# Designing a minibinder against a Bacillaceae FMN reductase-like protein

The target was an NADPH-dependent FMN reductase-like domain-containing protein from Bacillaceae, possibly a single domain of it. Its site combined glycine- and threonine-rich loops with neighbouring helices and strands. The 68-residue binder presented an acidic N-terminal loop and two helices. All structures and effects on binding described here were computed, not measured.

Target sequence: MTKAVVITGSPKKTSRLNGPVVYVISDLELKGCDVSHVVVADLPAEDLLYANFTSDAIIHATQLVKDADIVVVATQVYKASYTGVLKCFLDLVPERGLAGKKVLPLAMGGTTAHLLMLEFALKPVLSVLGANAIEQGVFIQDKQVVRAADDSFELGEDCKLRLDQAVEGLLEGVTIEQVV

Starting binder: DDDDDDDDDDGDYNPDYILRQYILNLLYLFSELRRAKSGREKRRNREQIEYVAEDMAEFLEDVAERAQ

A model of the two together, with the target as the first chain:
Amino acid sequence: MTKAVVITGSPKKTSRLNGPVVYVISDLELKGCDVSHVVVADLPAEDLLYANFTSDAIIHATQLVKDADIVVVATQVYKASYTGVLKCFLDLVPERGLAGKKVLPLAMGGTTAHLLMLEFALKPVLSVLGANAIEQGVFIQDKQVVRAADDSFELGEDCKLRLDQAVEGLLEGVTIEQVV
Amino acid sequence: DDDDDDDDDDGDYNPDYILRQYILNLLYLFSELRRAKSGREKRRNREQIEYVAEDMAEFLEDVAERAQ
Repeated sequence: MTKAVVITGSPKKTSRLNGPVVYVISDLELKGCDVSHVVVADLPAEDLLYANFTSDAIIHATQLVKDADIVVVATQVYKASYTGVLKCFLDLVPERGLAGKKVLPLAMGGTTAHLLMLEFALKPVLSVLGANAIEQGVFIQDKQVVRAADDSFELGEDCKLRLDQAVEGLLEGVTIEQVV
Repeated sequence: DDDDDDDDDDGDYNPDYILRQYILNLLYLFSELRRAKSGREKRRNREQIEYVAEDMAEFLEDVAERAQ
């Protein structure tokens, strides 16, 4: 069974970024993946900030990354880039921790003027960690994600289409599970 | 509820900077479209170009309205 890990890189647990993240998790699960979710904001802040490599929480989270065939890295745009808390977590991923994995970067922001942060800010970090199969990232504008009255999220149809295509790309060439 | 929103308040108050970023995005995306190897990659690149171009057009209309 294909293992996937989805990393939410917002410091805010109630972020609208959770809308696209939950959508991607659900789509991967429907397509037969065993999906783990690393919420960076749930990790101990002191361990992240001061790079405590021996933290049980950090070791567990980085083990989920190590075990995955597919990695989705999701971030809110902060100051034309990815979030500081995401960088803190990625700094704790072991050398070559993304080697041999298919990686999808995913960013949410107010304007597509910052779209190149996916290629020129985030992708270099992923590449240094050994990722050489990085899908073209998905940039989602905040207006495409609306918080509903029940605190769930409604995604625009264009947003869903682009996420569906990105997941299709992630799963392209993945070994089909044999049913015999 | 506004206080739970995870928005970076980077308004686009500098229209010259923002316009430059749109142009750089489009130049990069056209370069990637020319290098795309599959129909899926070409389709994703074309859609992304259209997405950025539409957003840029809205931005330019806003700038023009404020100059009046």

Each step edited the template, meaning the best design so far, and was compared with it.

## The helices and the acidic loop

Step 1 made D5E and N25T. Binder D5 had formed a salt bridge with target R16, and N25 had hydrogen-bonded to the backbone of target A113 and L116. The pair was predicted to strengthen binding and became the template. E5 only grazed the target, while T25 rested against target L115 and L116. Threonine's methyl group may have suited those leucines better than an amide.

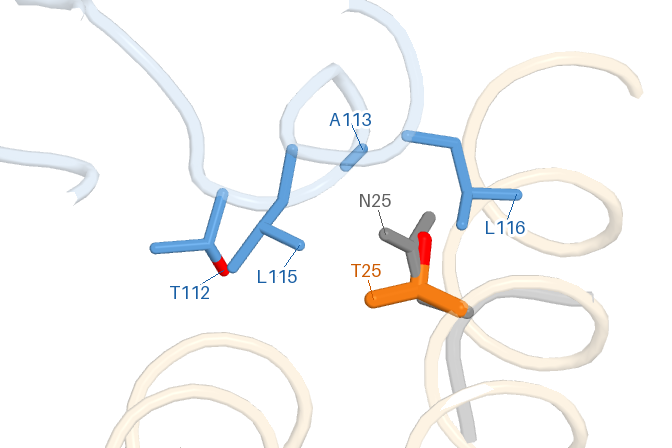
N25T beside target A113, L115 and L116, with the old side chain gray, the new one orange and target residues blue. In every panel, a dashed line is a polar contact in that particular model; the description keeps to bonds found in a majority of the models.

Step 2 combined R40K, E47Q and Y51M in helix 2. R40 had paired with target E135 and E172, E47 had hydrogen-bonded to target Q165, and Y51 had lain against target T112, Q141, Q144 and R162. The predicted effect was positive, and all three were kept. K40 retained the bridge to E172, and Q47 made little contact. M51 still met T112, Q141 and R162, suggesting that flexible nonpolar packing could replace tyrosine's hydrogen bonds.

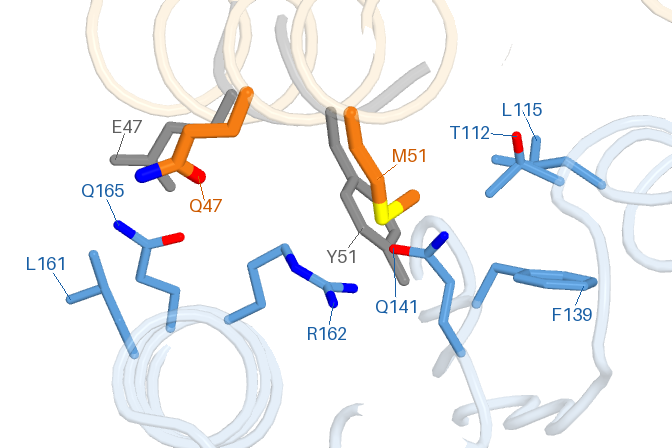
Y51M and E47Q with target T112, Q141, R162 and Q165.

Step 3 tried D6S, Q21N and E50R. D6 had hydrogen-bonded to target S15, Q76 and Y78, Q21 had touched target A113, and E50 had no stable partner. By the model, this design was less likely to bind, so the template stood. S6 shifted to target M108, G109 and D142, N21 stayed on A113, and R50 found nothing. Binder Y17 lost target H114, a possible cost.

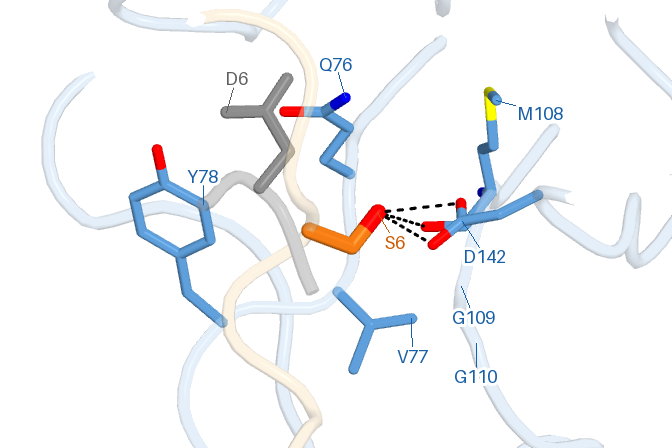
D6S with target Q76, Y78, M108, G109 and D142.

Step 4 paired D6S with D10P and I18L. D6 had again started beside target S15, Q76 and Y78, D10 had no lasting contact, and I18 had leaned on target A113. These edits were expected to help and were adopted. S6 hydrogen-bonded to target D142, P10 remained unpartnered, and L18 just brushed A113. Proline may have stiffened the loop. Since D6S appeared in both a loss and a gain, its own effect remained unclear.

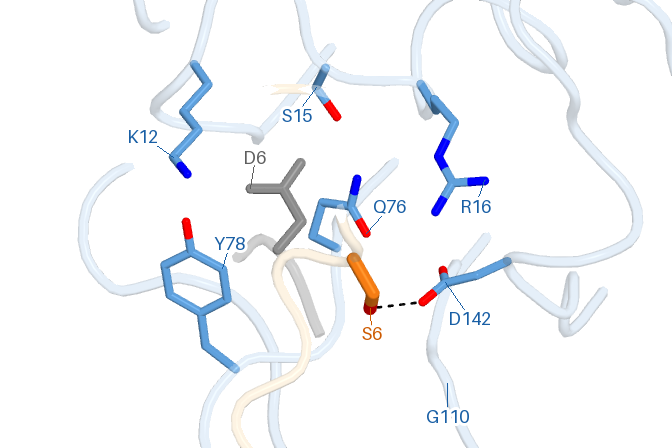
D6S with target S15, Q76, Y78 and D142.

Step 5 introduced D4E, D8N and L18I. D4 and L18 had been marginal contacts, whereas D8 had nestled against target V77 and G109 and hydrogen-bonded to the target G110 backbone. Binding was predicted to weaken, and the edits were dropped. I18 regained target A113, but neither E4 nor N8 held the target. The loop may have needed a carboxylate at position 8.

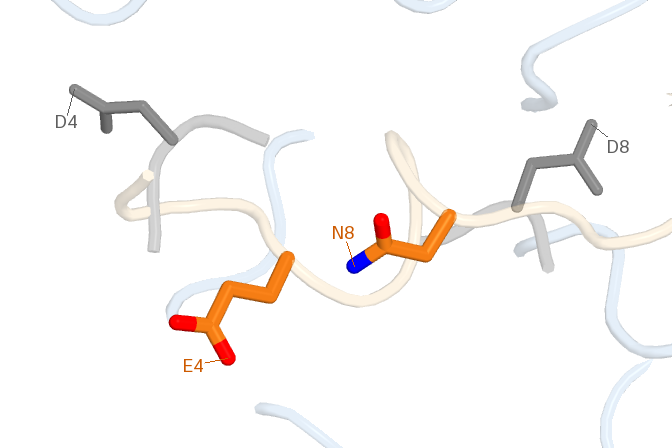
D8N and D4E, with the old binder laid onto the new pose and no target residue close enough to draw.

## Helix 2 and its neighbours

Step 6 made K40R, Q47I and V52A. K40 had bridged to target E172, Q47 had skimmed target L161, R162 and Q165, and V52 had grazed target T112 and L115. The predicted effect was negative, leaving the template unchanged. R40 kept the bridge, I47 met target D158, L161 and R162, and A52 hardly reached T112. Binder T25 and Y28 lost target L116 and F120 respectively, so poorer helix 1 packing may have outweighed the gains.

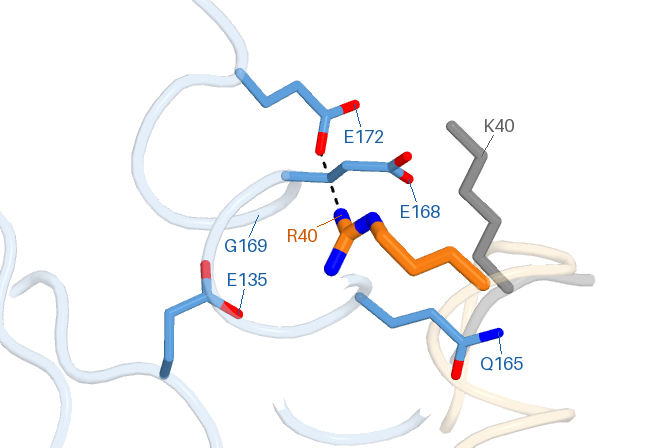
K40R with target Q165, E168 and E172.

Step 7 tested D7E, Q21M and M51E. D7 had rested on target Y78, Q21 on target A113, and M51 on target T112, Q141 and R162. The set was predicted to weaken binding sharply and was discarded. E7 largely left Y78, while M21 added target L116. E51 formed a salt bridge with R162 but lost Q141, and the same two helix 1 contacts vanished. The bridge may not have repaid the cost of partly burying a charge.

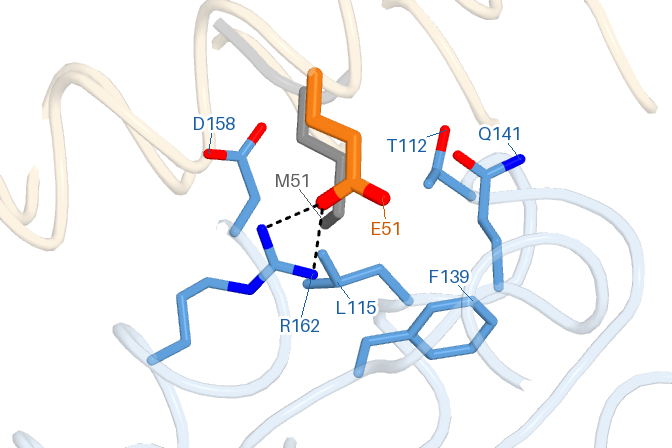
M51E with target T112, F139, Q141 and R162.

Step 8 brought R44H, N45L and Q48N. R44 and N45 had both hydrogen-bonded to target Q136, and Q48 had lightly touched target L115, Q136 and G137. The model made this design more likely to bind, and it became the template. H44 lay against Q136 and bonded to the G137 backbone, N48 met L115, and L45 had no steady partner. Binder R43 and Q47 also engaged target Q165, so shorter side chains may have let the helix settle better.

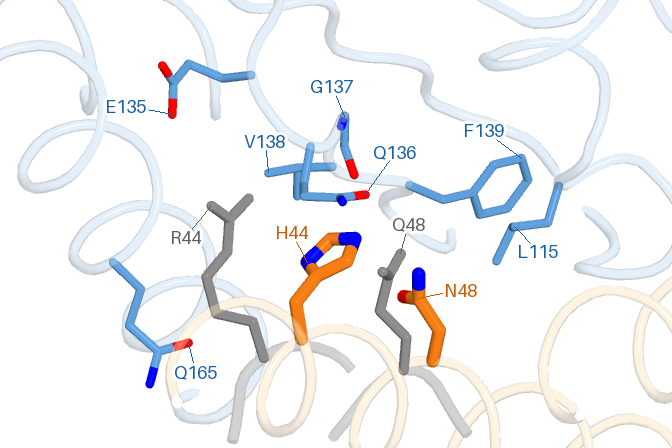
R44H and Q48N with target L115, Q136 and G137.

## The loop and the helix surfaces

Step 9 made G11K, D16A and L27Q, at binder positions without stable target contacts. They were predicted to strengthen binding and were carried forward. The new residues also stayed off the target, but binder D8 gained a hydrogen bond to the target T111 backbone, and P10 met target G110. Any benefit was probably indirect, perhaps through the loop's shape or charge.

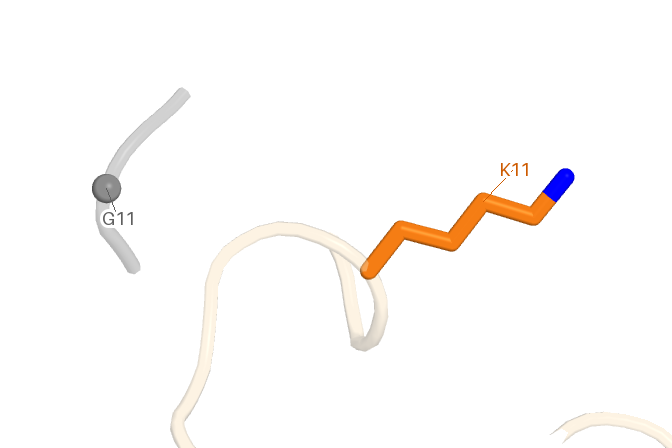
G11K, with the old binder laid onto the new pose and no target residue near enough to show.

Step 10 tried E5L and L18F. E5 had no persistent partner, and L18 had brushed target T111 and A113. The pair was expected to hurt and was not retained. L5 lay against target R16 and D142, and F18 against T111. However, binder D8 lost its bond to T111 and M51 lost target Q141, suggesting that the added nonpolar contacts displaced more useful ones.

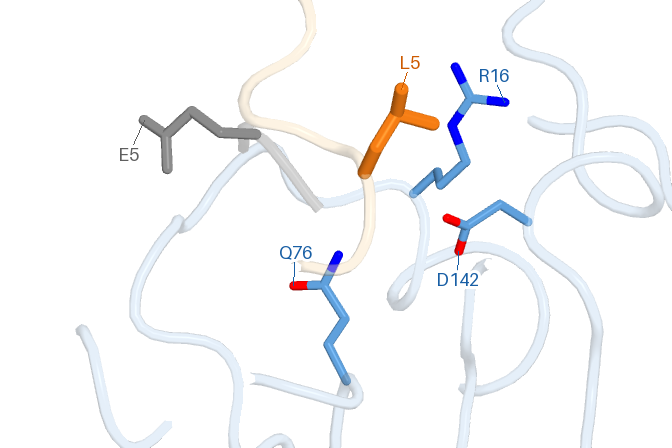
E5L with target R16, Q76 and D142, the old binder laid onto the new pose.

Step 11 combined D8Y and V52L. D8 had hydrogen-bonded to target H114 and the backbone of target G110 and T111, while V52 had just reached target T112 and L115. The predicted effect was strongly negative, and the template stayed. L52 met T112, and Y8 touched G110 and T111 without those hydrogen bonds. Binder D7, P10 and Y17 also lost contacts, so the bulky ring may have unseated the loop.

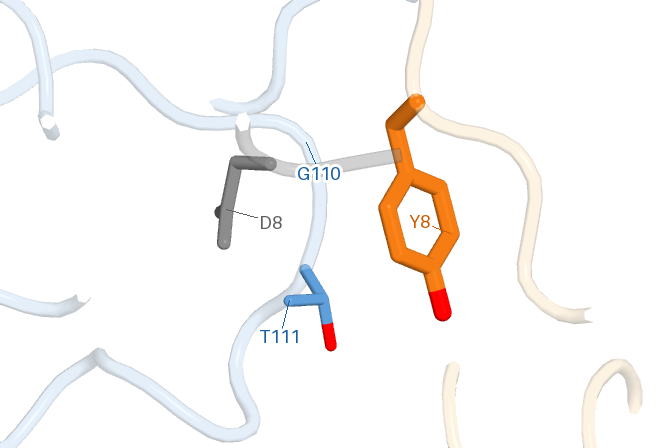
D8Y with target G110 and T111, the old binder laid onto the new pose.

Step 12 made E5D, R43W and D55L. E5 had been unpartnered, R43 had leaned on target Q165, and D55 had hydrogen-bonded to the side chain and backbone of target T112. By the model, the result was far less likely to bind, and it was set aside. D5 bonded to target S15, and W43 stayed on Q165. L55 touched T112 and target Q141, but its side chain could not hydrogen-bond, a plausible source of the loss.

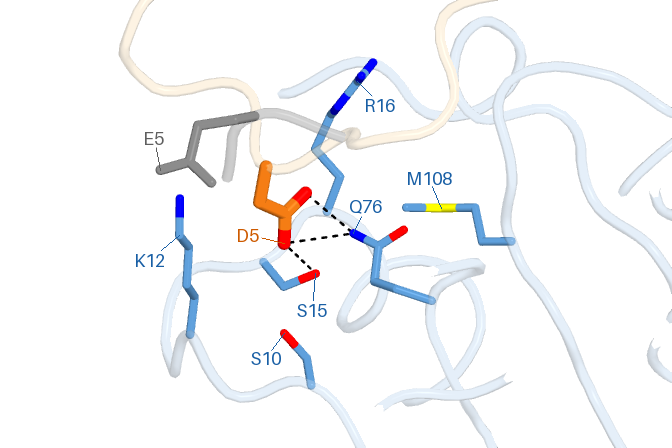
E5D with target K12, S15 and R16.

Step 13 tested S6D, D7E and H44R. S6 had bonded to target D142, D7 had engaged target Y78 and K79, and H44 had bonded to target Q136. Predicted binding was essentially unchanged, so the template remained. D6 lost its partner, and E7 kept only Y78. R44 held Q136 and added a salt bridge to target E135, so gains and losses may have cancelled.

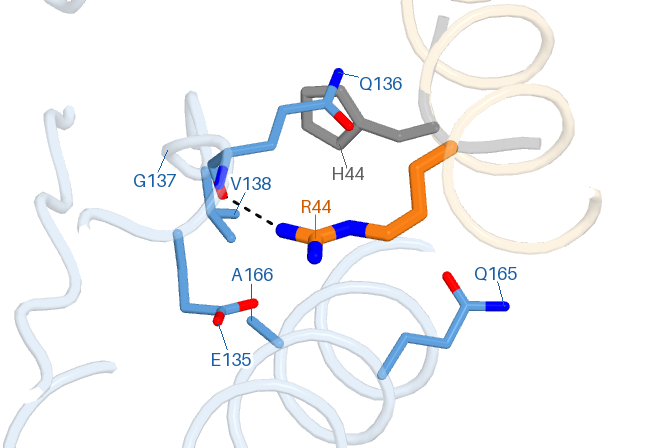
H44R with target E135, Q136 and A166.

Step 14 introduced F30Y and E41N. F30 had no steady target contact, and E41 had grazed target Q136. The predicted effect was neutral, and neither was adopted. Y30 stayed clear and N41 still only brushed Q136, consistent with peripheral positions.

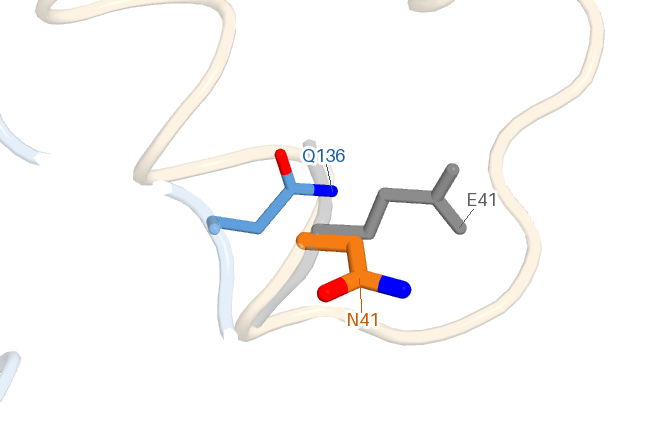
E41N beside target Q136.

Step 15 made P10T, Y13S and E58D. P10 had rested on target G110, Y13 on target H114, and E58 had paired with target K143. These edits were expected to hurt and were left out. T10 made only glancing contacts, S13 made none, and D58 seemed too short for the salt bridge. Binder D8 also lost H114, suggesting that its neighbours had helped position it.

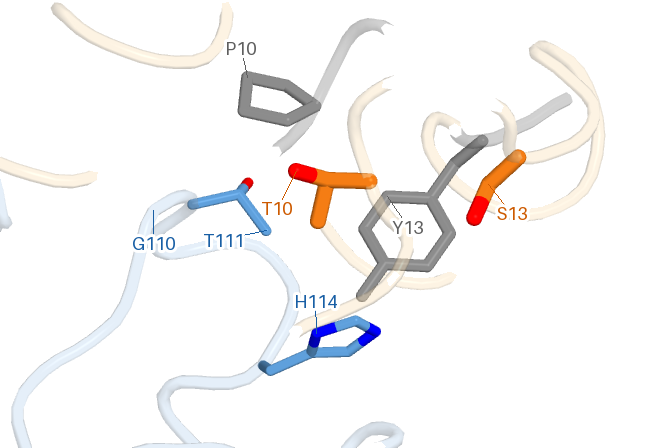
P10T and Y13S with target G110, T111 and H114.

Step 16 combined D8Y, H44R and M51E. D8 had bonded to target G110, T111 and H114, H44 to target Q136, and M51 had lain across target T112, F139, Q141 and R162. Binding was predicted to weaken greatly, and the template was kept. Y8 again lacked aspartate's hydrogen bonds, R44 held Q136, and E51 bridged to R162 but lost F139 and approached the like charge of target D158. D8Y and M51E had each featured in an earlier large loss, making them the likelier causes, though neither was tested alone.

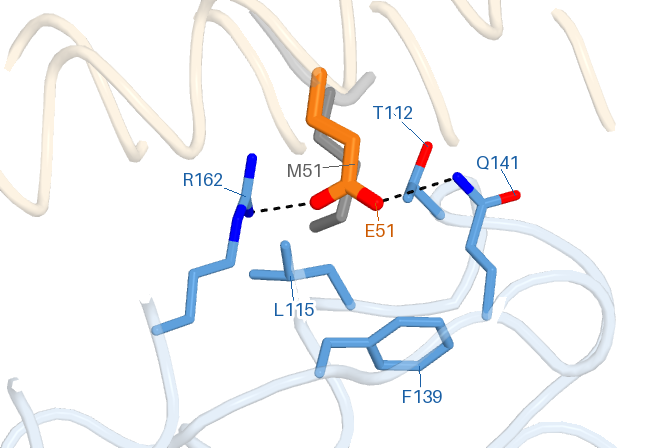
M51E with target T112, F139, Q141 and R162.

## The whole interface

The best design came from step 9 and carried the edits of steps 1, 2, 4, 8 and 9. It was predicted to bind far better than the start, with a confidently modelled interface.

Final binder: DDDDESDDDPKDYNPAYLLRQYILTLQYLFSELRRAKSGKEKRHLRQNIEMVAEDMAEFLEDVAERAQ

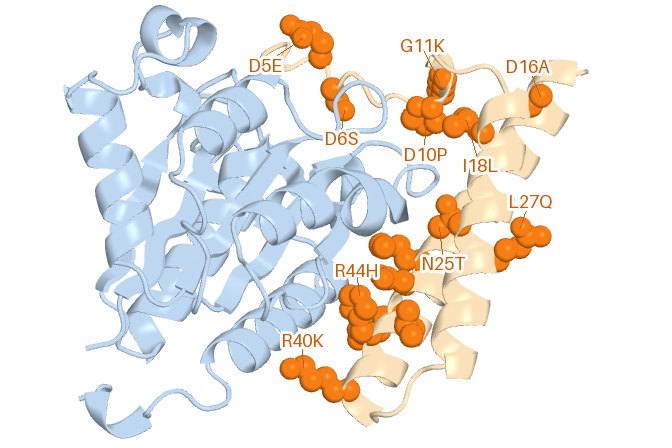
The final complex, with the target pale blue, the binder pale orange and side chains that differ from the start as orange spheres.

The predictions favored a binder that gripped the target's G109–L116 stretch with its loop and both helices, although grouped edits left individual contributions uncertain. In the loop, they favored aspartate at position 8 for hydrogen bonds to target G110, T111 and H114. P10, Y13 and Y17 supported that grip, and D7 met target Y78 and K79.

On helix 1, binder Q21 and Y22 covered target A113, while compact T25 and aromatic Y28 covered the nonpolar patch of target L115, L116 and F120. On helix 2, the predictions favored uncharged, flexible M51 beside target F139 and hydrogen-bonding D55 at target T112. Polar H44 and Q47 met target Q136 and Q165, and K40 and E58 supplied complementary charges for target E172 and K143.

The predictions disfavored designs with tyrosine or asparagine at binder position 8, glutamate at 51 or leucine at 55. They also disfavored those that gained new contacts at the expense of the loop's hydrogen bonds or helix 1's packing.